Refining an antibody Fv against a YCII-related protein

A tryptophan, the only one in the sequence, marks the site discussed here on a YCII-related domain-containing protein from Microbacteriaceae. It sits in a helix, on a surface of helices, strands and loops rich in acidic side chains.

The target sequence, which may be one domain of the protein: MKFMLTIYGNSEAWDALTAADIDERDRVHKAVHDELRASGELLASGELDNDVAKVVRTERGTVSVSDGPFTEAKEMVGGYYLVDCTSLDRAVEIAGRFTEAEYAPIEVRGLV

The starting Fv: VH: EVQLVQSGAEVKKPGESLKISCKASGYKYTKLAMGWVRQMPGKGLEWMGIIYLSSAYTRYSPSFQGQVTISADKSISTAYLQWSSLKASDTAMYYCARTKVFFRKEQYWGQGTLVTVSS VL: DIQMTQSPSSLSASVGDRVTITCQASQDIYYFLNWYQQKPGKAPKLLIYDISILQTGVPSRFSGSGSGTDFTLTISSLQPEDIATYYCQQYSWYAPGTFGQGTKVEIK

Co-folded model of the target and the binder:
């Protein structure tokens, strides 16, 4: 079963991270990558650039484009994992390992 | 658009100190990690180290640990590369590059700072 | 430390030729492999990331492939503006990764 794990963040939380916090975050991401690669569960992962984003809408056949991201909340998408694992419970377990969950949500969504 | 602008070329003598800069602009949401890369004349690219501008956290390549100092001034979005005592072998082009938070790829590069150290 | 070895160190080809550059890692680096282009007198530019994903604005004649320890950059039809040195780079979450020694591409 395939799931998308969406890692959120915000400027305030990111500014508050210490050198030790960054080291631990990086260590955990490496550990999760190594484990999921070894198990065959890792399909893809990436970091999103919120400074290279556009919002596109169409009204009565007219396309409009504005600068993104499409967020007016304090949380915005920072990164993602795409996993192929046995269950939703497994995907949630993986998501719960990331230190980002301590200060911003990680959303788990099933793919069809 | 993110842009990285480096300080101008330097001509120095062995034993002199030097501090070069890399200023970032054009970002709103992405937090910067700034990497430094050396390219000796006619040679390839060598990763030197990284700094997170928000925390001043630094890491060095083992080859450069203790050889240079990487620092930052968050208030002006600027990273620095610094030598206390230059050697002729420090003659090189020095690039700064923006590193993404999760996956450490250099998407944006400064124009380079040529450092020439000669007697 | 992960060593990155590129082949060839230089090559010369005609406009329209297919060009292939290889990169070998000293250990399995999964998909953590980028390619950079450095034109003469210019800063390096990210070309391809994560083995095969083209950076925005990169022409479709560039492609990347490979897995594990063996990776390939391909230019399907060499153009004059592709004169450059190309570098592979492995990366890690723990530290920015190492570069290959570079492959210089010239036009005959």

All structures and changes in binding described here are computed, and none is measured. Numbering runs sequentially along each chain, not by an antibody scheme. Residues labelled heavy-chain or light-chain belong to the binder. Each variant is compared with the working design, the best so far, which at first is the starting Fv.

1. Tyrosine in place of heavy-chain Arg98, glutamine in place of Phe102, tyrosine in place of Phe103 and serine in place of Gln107, all in CDR-H3, are predicted to destabilize the complex. Heavy-chain Arg98 had paired with target Asp49, and the phenylalanines had covered target His29 and the Ser45–Glu47 strand. The variant cannot be placed reliably, but losing both charge and nonpolar cover is a plausible cost.

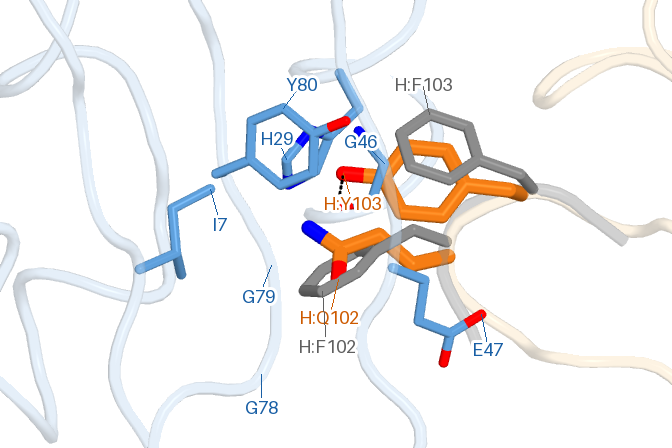
Tyrosine in place of heavy-chain Phe103 and glutamine in place of Phe102 near target His29, Gly46 and Glu47, with old side chains gray, new ones orange and target residues blue. In every panel, a dashed line is a polar contact in that particular model; only those that persist from model to model count as bonds in the text.

2. With alanine in place of heavy-chain Ser55, arginine in place of heavy-chain Lys100 and threonine in place of light-chain Tyr94, the variant outperforms in silico. The CDR-H3 lysine merely rested against target Glu47, whereas arginine forms a salt bridge with target Asp49. That may be the main gain, since the other two positions only graze the target, although heavy-chain Lys31 loses its bridge to target Asp15. All three substitutions enter the working design.

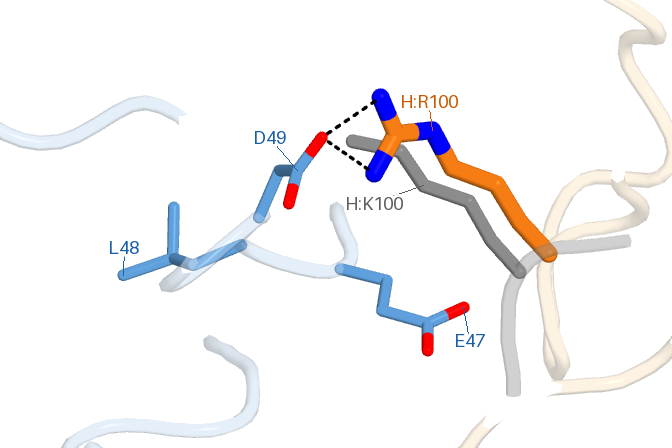
Arginine in place of heavy-chain Lys100, with target Glu47, Leu48 and Asp49.

3. Phenylalanine in place of heavy-chain Tyr52, aspartate in place of Ser54 and proline in place of Arg98 are strongly disfavored by the calculation. No dependable pose emerges. Phenylalanine lacks the hydroxyl with which the CDR-H2 tyrosine could bond to target Asp26, proline cannot pair with target Asp49, and the new aspartate may be repelled by target Asp15.

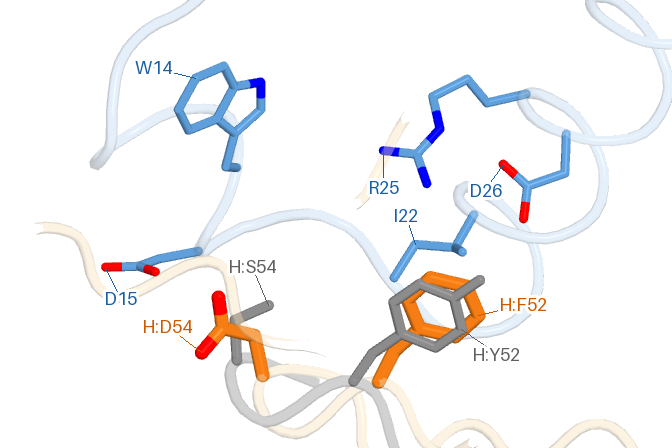
Phenylalanine in place of heavy-chain Tyr52 and aspartate in place of Ser54, with target Trp14, Asp15, Ile22 and Asp26.

4. The variant with valine in place of heavy-chain Tyr27, histidine in place of heavy-chain Phe102 and leucine in place of light-chain Phe32 is far inferior by the score. The original rings lay against target Asp51, against His29 and Glu47, and loosely beside His33, respectively. The new arrangement is uncertain, though histidine, like glutamine earlier, may be too polar for heavy-chain position 102.

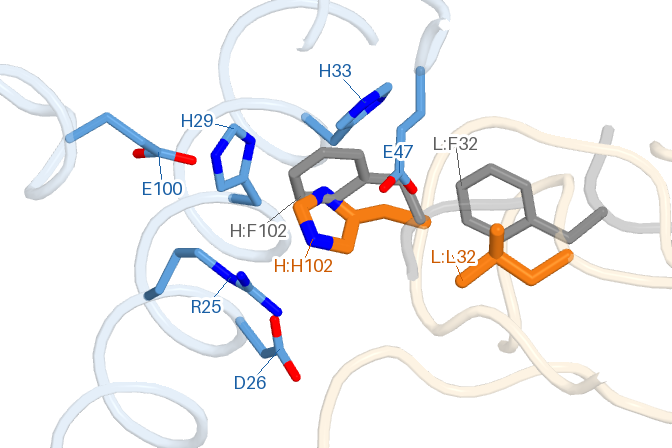
Histidine in place of heavy-chain Phe102 and leucine in place of light-chain Phe32, with target His29, His33 and Glu47.

5. Aspartate in place of heavy-chain Ser54 and tyrosine in place of heavy-chain Arg104, with leucine in place of light-chain Tyr30 and valine in place of light-chain Thr94, underperform badly in silico. The CDR-L1 tyrosine had leaned on target Arg37 and Leu42, while the other three made only glancing contacts. Without a trustworthy pose the cause is open, but an acid near target Asp15 is again suspect.

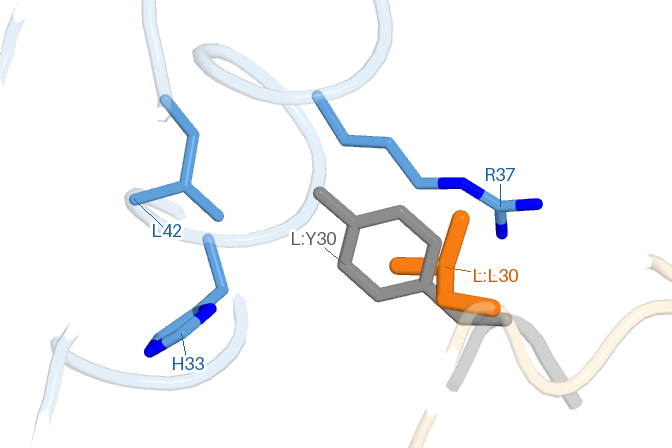
Leucine in place of light-chain Tyr30, laid onto the earlier design's pose, with target His33, Arg37 and Leu42.

6. Glutamate in place of heavy-chain Tyr27 and isoleucine in place of Phe103 are predicted to destabilize the complex greatly. The model finds no convincing placement. Glutamate brings negative charge to a CDR-H1 position that touched target Asp51, and branched isoleucine may fit poorly where a flat ring lay along target Ser45–Glu47.

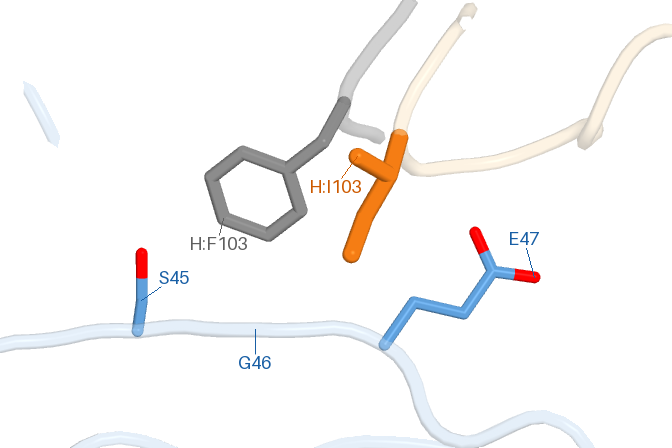
Isoleucine in place of heavy-chain Phe103, with target Ser45, Gly46 and Glu47.

7. Asparagine in place of heavy-chain Tyr27, arginine in place of Tyr52 and tyrosine in place of Arg104 are disfavored by the calculation. The docking is again unresolved. Arginine might seem suited to target Asp26, but heavy-chain Tyr52 also rested on target Ile22, a hydrophobic partner that a ring probably serves better.

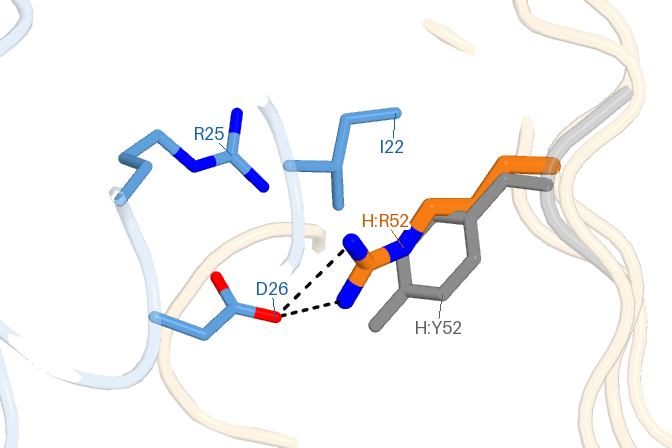
Arginine in place of heavy-chain Tyr52, with target Ile22, Arg25 and Asp26.

8. Threonine in place of heavy-chain Lys28 and serine in place of Phe103 give a variant that is inferior by the score. Threonine keeps the hydrogen bond to target Asp51, which comes from the binder's backbone. Serine gives up the ring's coverage of target Ser45–Glu47 and only brushes Glu47, so in this setting the lost surface appears to go uncompensated.

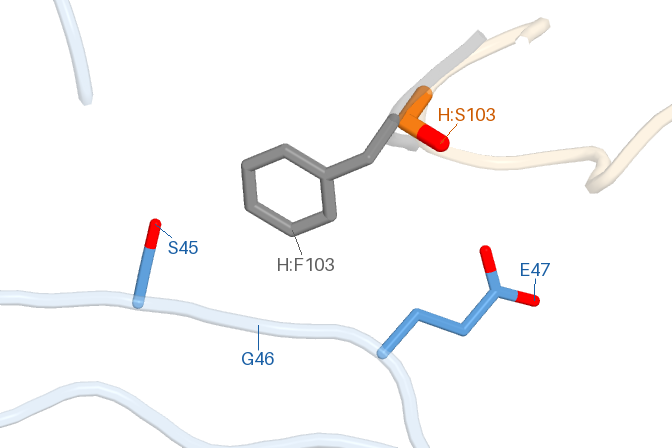
Serine in place of heavy-chain Phe103, with target Ser45, Gly46 and Glu47.

9. Leucine in place of heavy-chain Phe102 and serine in place of light-chain Tyr30 are predicted to stabilize the complex. Leucine preserves the contacts with target His29 and Glu47, including the backbone hydrogen bond, so aromaticity seems unnecessary there. Serine leaves target Leu42 but hydrogen-bonds to His33 and Arg37. Meanwhile heavy-chain Tyr52 and Ser54 engage target Trp14, and heavy-chain Tyr52 and Arg59 release target Asp26. Both substitutions are carried forward.

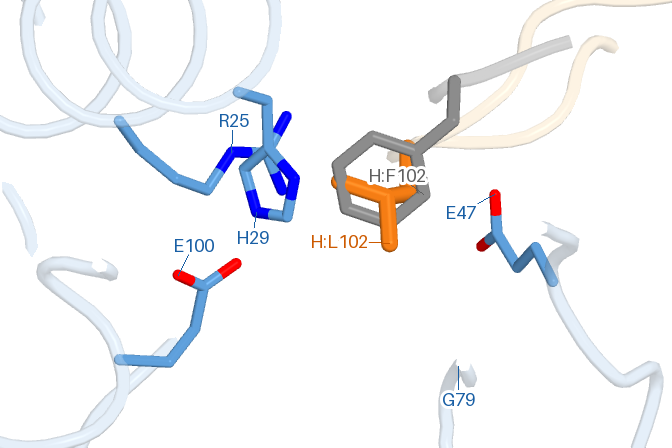
Leucine in place of heavy-chain Phe102, with target Arg25, His29 and Glu47.

10. Threonine in place of heavy-chain Tyr57, leucine in place of heavy-chain Arg59, tryptophan in place of heavy-chain Leu102 and leucine in place of light-chain Tyr31 are heavily disfavored by the calculation. The two CDR-H2 residues had held target Asp23 by a hydrogen bond and a salt bridge, and the light-chain tyrosine had bonded to target Ser45. No clear pose remains. Losing these polar anchors could explain it, as could crowding by tryptophan beside target His29.

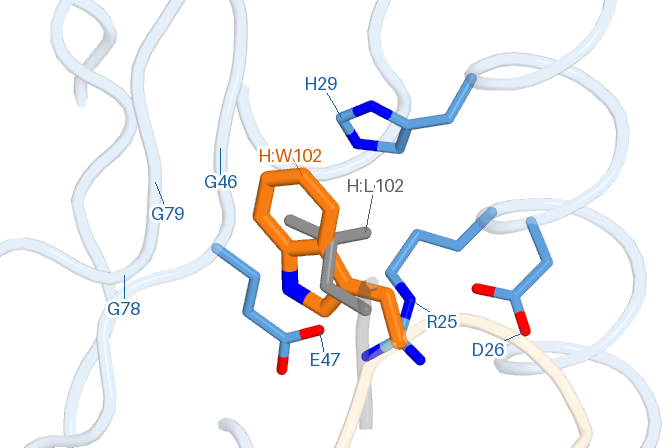
Tryptophan in place of heavy-chain Leu102, with target Arg25, His29, Gly46 and Glu47.

11. Carrying phenylalanine in place of heavy-chain Tyr27, leucine in place of heavy-chain Val101 and glycine in place of light-chain Asp28, the variant underperforms in silico. Phenylalanine stays marginal at target Asp51. Leucine keeps the backbone bonds to target Arg25 and Glu47 but loses valine's contact with Trp14, and glycine forfeits a salt bridge to target Arg37. CDR-H2 also trades target Trp14 for Asp26, apparently an insufficient return.

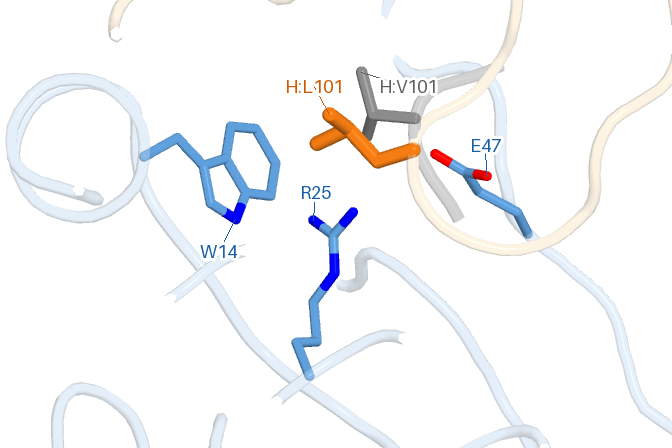
Leucine in place of heavy-chain Val101, with target Trp14, Arg25 and Glu47.

12. Tyrosine in place of heavy-chain Leu32, asparagine in place of Ser54, serine in place of Phe103 and tyrosine in place of Arg104 make a variant that is superior by the score. The pose shifts. Heavy-chain Tyr32 bonds to target Asp51, where leucine had no steady partner, and heavy-chain Asn54 lies against target Trp14 and Asp15, bonding to the Trp14 backbone. Heavy-chain Ser103 now hydrogen-bonds to target Glu47, while Tyr104 surrenders the arginine's bridge to target Asp26. Heavy-chain Lys28 moves from target Asp51 to Ser11 and Asp15. Both CDR-H3 substitutions appeared in earlier losing variants, so their value probably depends on context. All four join the working design.

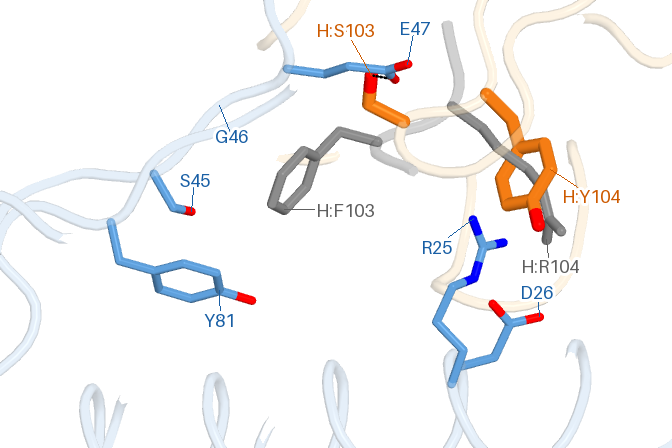
Serine in place of heavy-chain Phe103 and tyrosine in place of Arg104, with target Arg25, Asp26, Glu47 and Tyr81.

13. Threonine in place of heavy-chain Lys28 and methionine in place of light-chain Phe32 are predicted to destabilize the complex severely. The lysine now works through its side chain, and threonine cannot reproduce its salt bridge to target Asp15. The phenylalanine had rested against target His33. Either loss could matter, and the variant's geometry is too uncertain to say which.

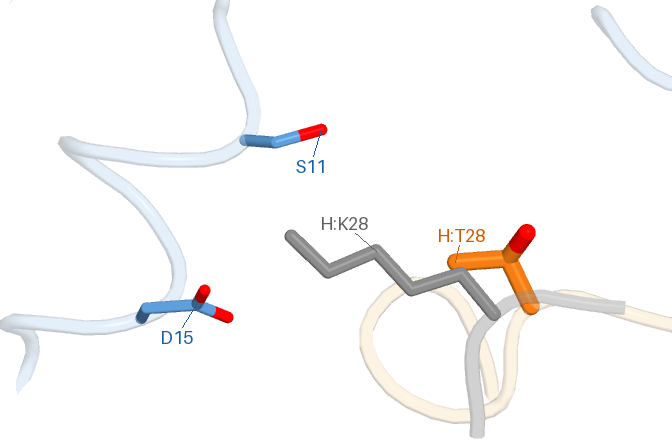
Threonine in place of heavy-chain Lys28, with target Ser11 and Asp15.

14. Serine in place of heavy-chain Tyr32, proline in place of heavy-chain Val101 and glycine in place of light-chain Ser30 prove much inferior by the score. Serine no longer reaches target Asp51, proline loses the Trp14 contact and the backbone bond to target Arg25, and glycine has no hydroxyl for target His33. The pose moves, and heavy-chain Arg98 regains target Asp49, but heavy-chain Lys28 loses target Ser11 and Asp15.

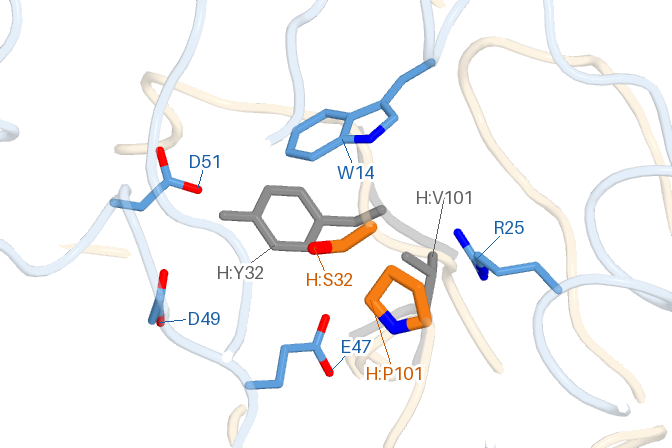
Proline in place of heavy-chain Val101 and serine in place of Tyr32, with target Trp14, Arg25, Glu47 and Asp51.

15. Isoleucine in place of heavy-chain Thr30, histidine in place of Ala55, tyrosine in place of Ser103 and asparagine in place of Gln107 underperform by a wide margin in silico. Tyrosine spreads along target Ser45–Glu47 with new hydrogen bonds, and histidine reaches target Trp14 and Ile22. However, isoleucine loses threonine's bonds to target Trp14 and Asp15, and the shorter asparagine loses the bond to target Asp49. In the shifted pose, heavy-chain Lys28 and Lys31 also lose their salt bridges, which suggests that the added surface does not repay the polar losses.

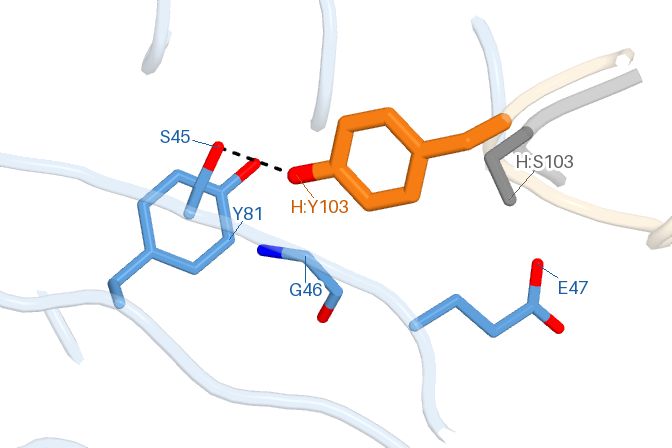
Tyrosine in place of heavy-chain Ser103, with target Ser45, Gly46, Glu47 and Tyr81.

The best design overall is variant 12, which combines the substitutions from variants 2, 9 and 12. It is far superior to the start by the score, although its predicted interface is only moderately confident.

Its sequences: VH: EVQLVQSGAEVKKPGESLKISCKASGYKYTKYAMGWVRQMPGKGLEWMGIIYLNAAYTRYSPSFQGQVTISADKSISTAYLQWSSLKASDTAMYYCARTRVLSYKEQYWGQGTLVTVSS VL: DIQMTQSPSSLSASVGDRVTITCQASQDISYFLNWYQQKPGKAPKLLIYDISILQTGVPSRFSGSGSGTDFTLTISSLQPEDIATYYCQQYSWTAPGTFGQGTKVEIK

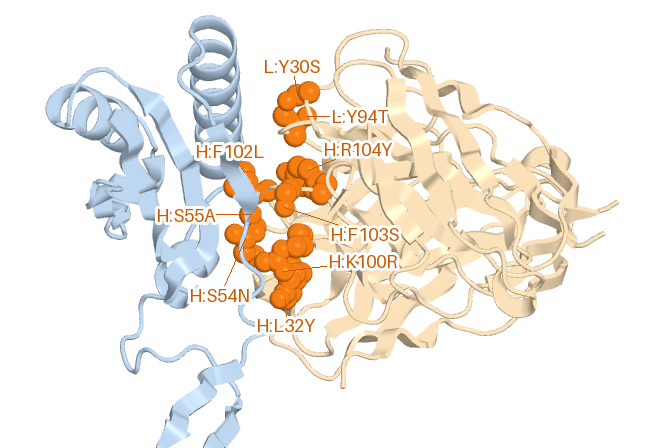
The whole final complex, target pale blue and binder pale orange, with side chains that differ from the start as orange spheres.

No substitution was tested alone, so the preferences are inferred. The predictions favor positive charges and hydrogen-bond donors facing the target's acids: heavy-chain Lys28 and Thr30 at Asp15, heavy-chain Lys31 and Tyr32 at Asp51, heavy-chain Tyr57 and Arg59 at Asp23, and heavy-chain Arg100 at Glu47 and Asp49, supported by Ser103 and Gln107.

They also favor close-fitting cover from heavy-chain Tyr52, Asn54 and Val101 around target Trp14, and a moderately sized hydrophobe such as heavy-chain Leu102 at target His29. Target His33 and Arg37 suit a mixture of light-chain rings (Phe32 and Trp93), a small hydroxyl (Ser30) and an acid (Asp28).

The calculations argue against acids near target Asp15 or Asp51, polar or very bulky residues at heavy-chain position 102, proline at heavy-chain position 98 or 101, and added bulk that comes at the expense of salt bridges and hydrogen bonds.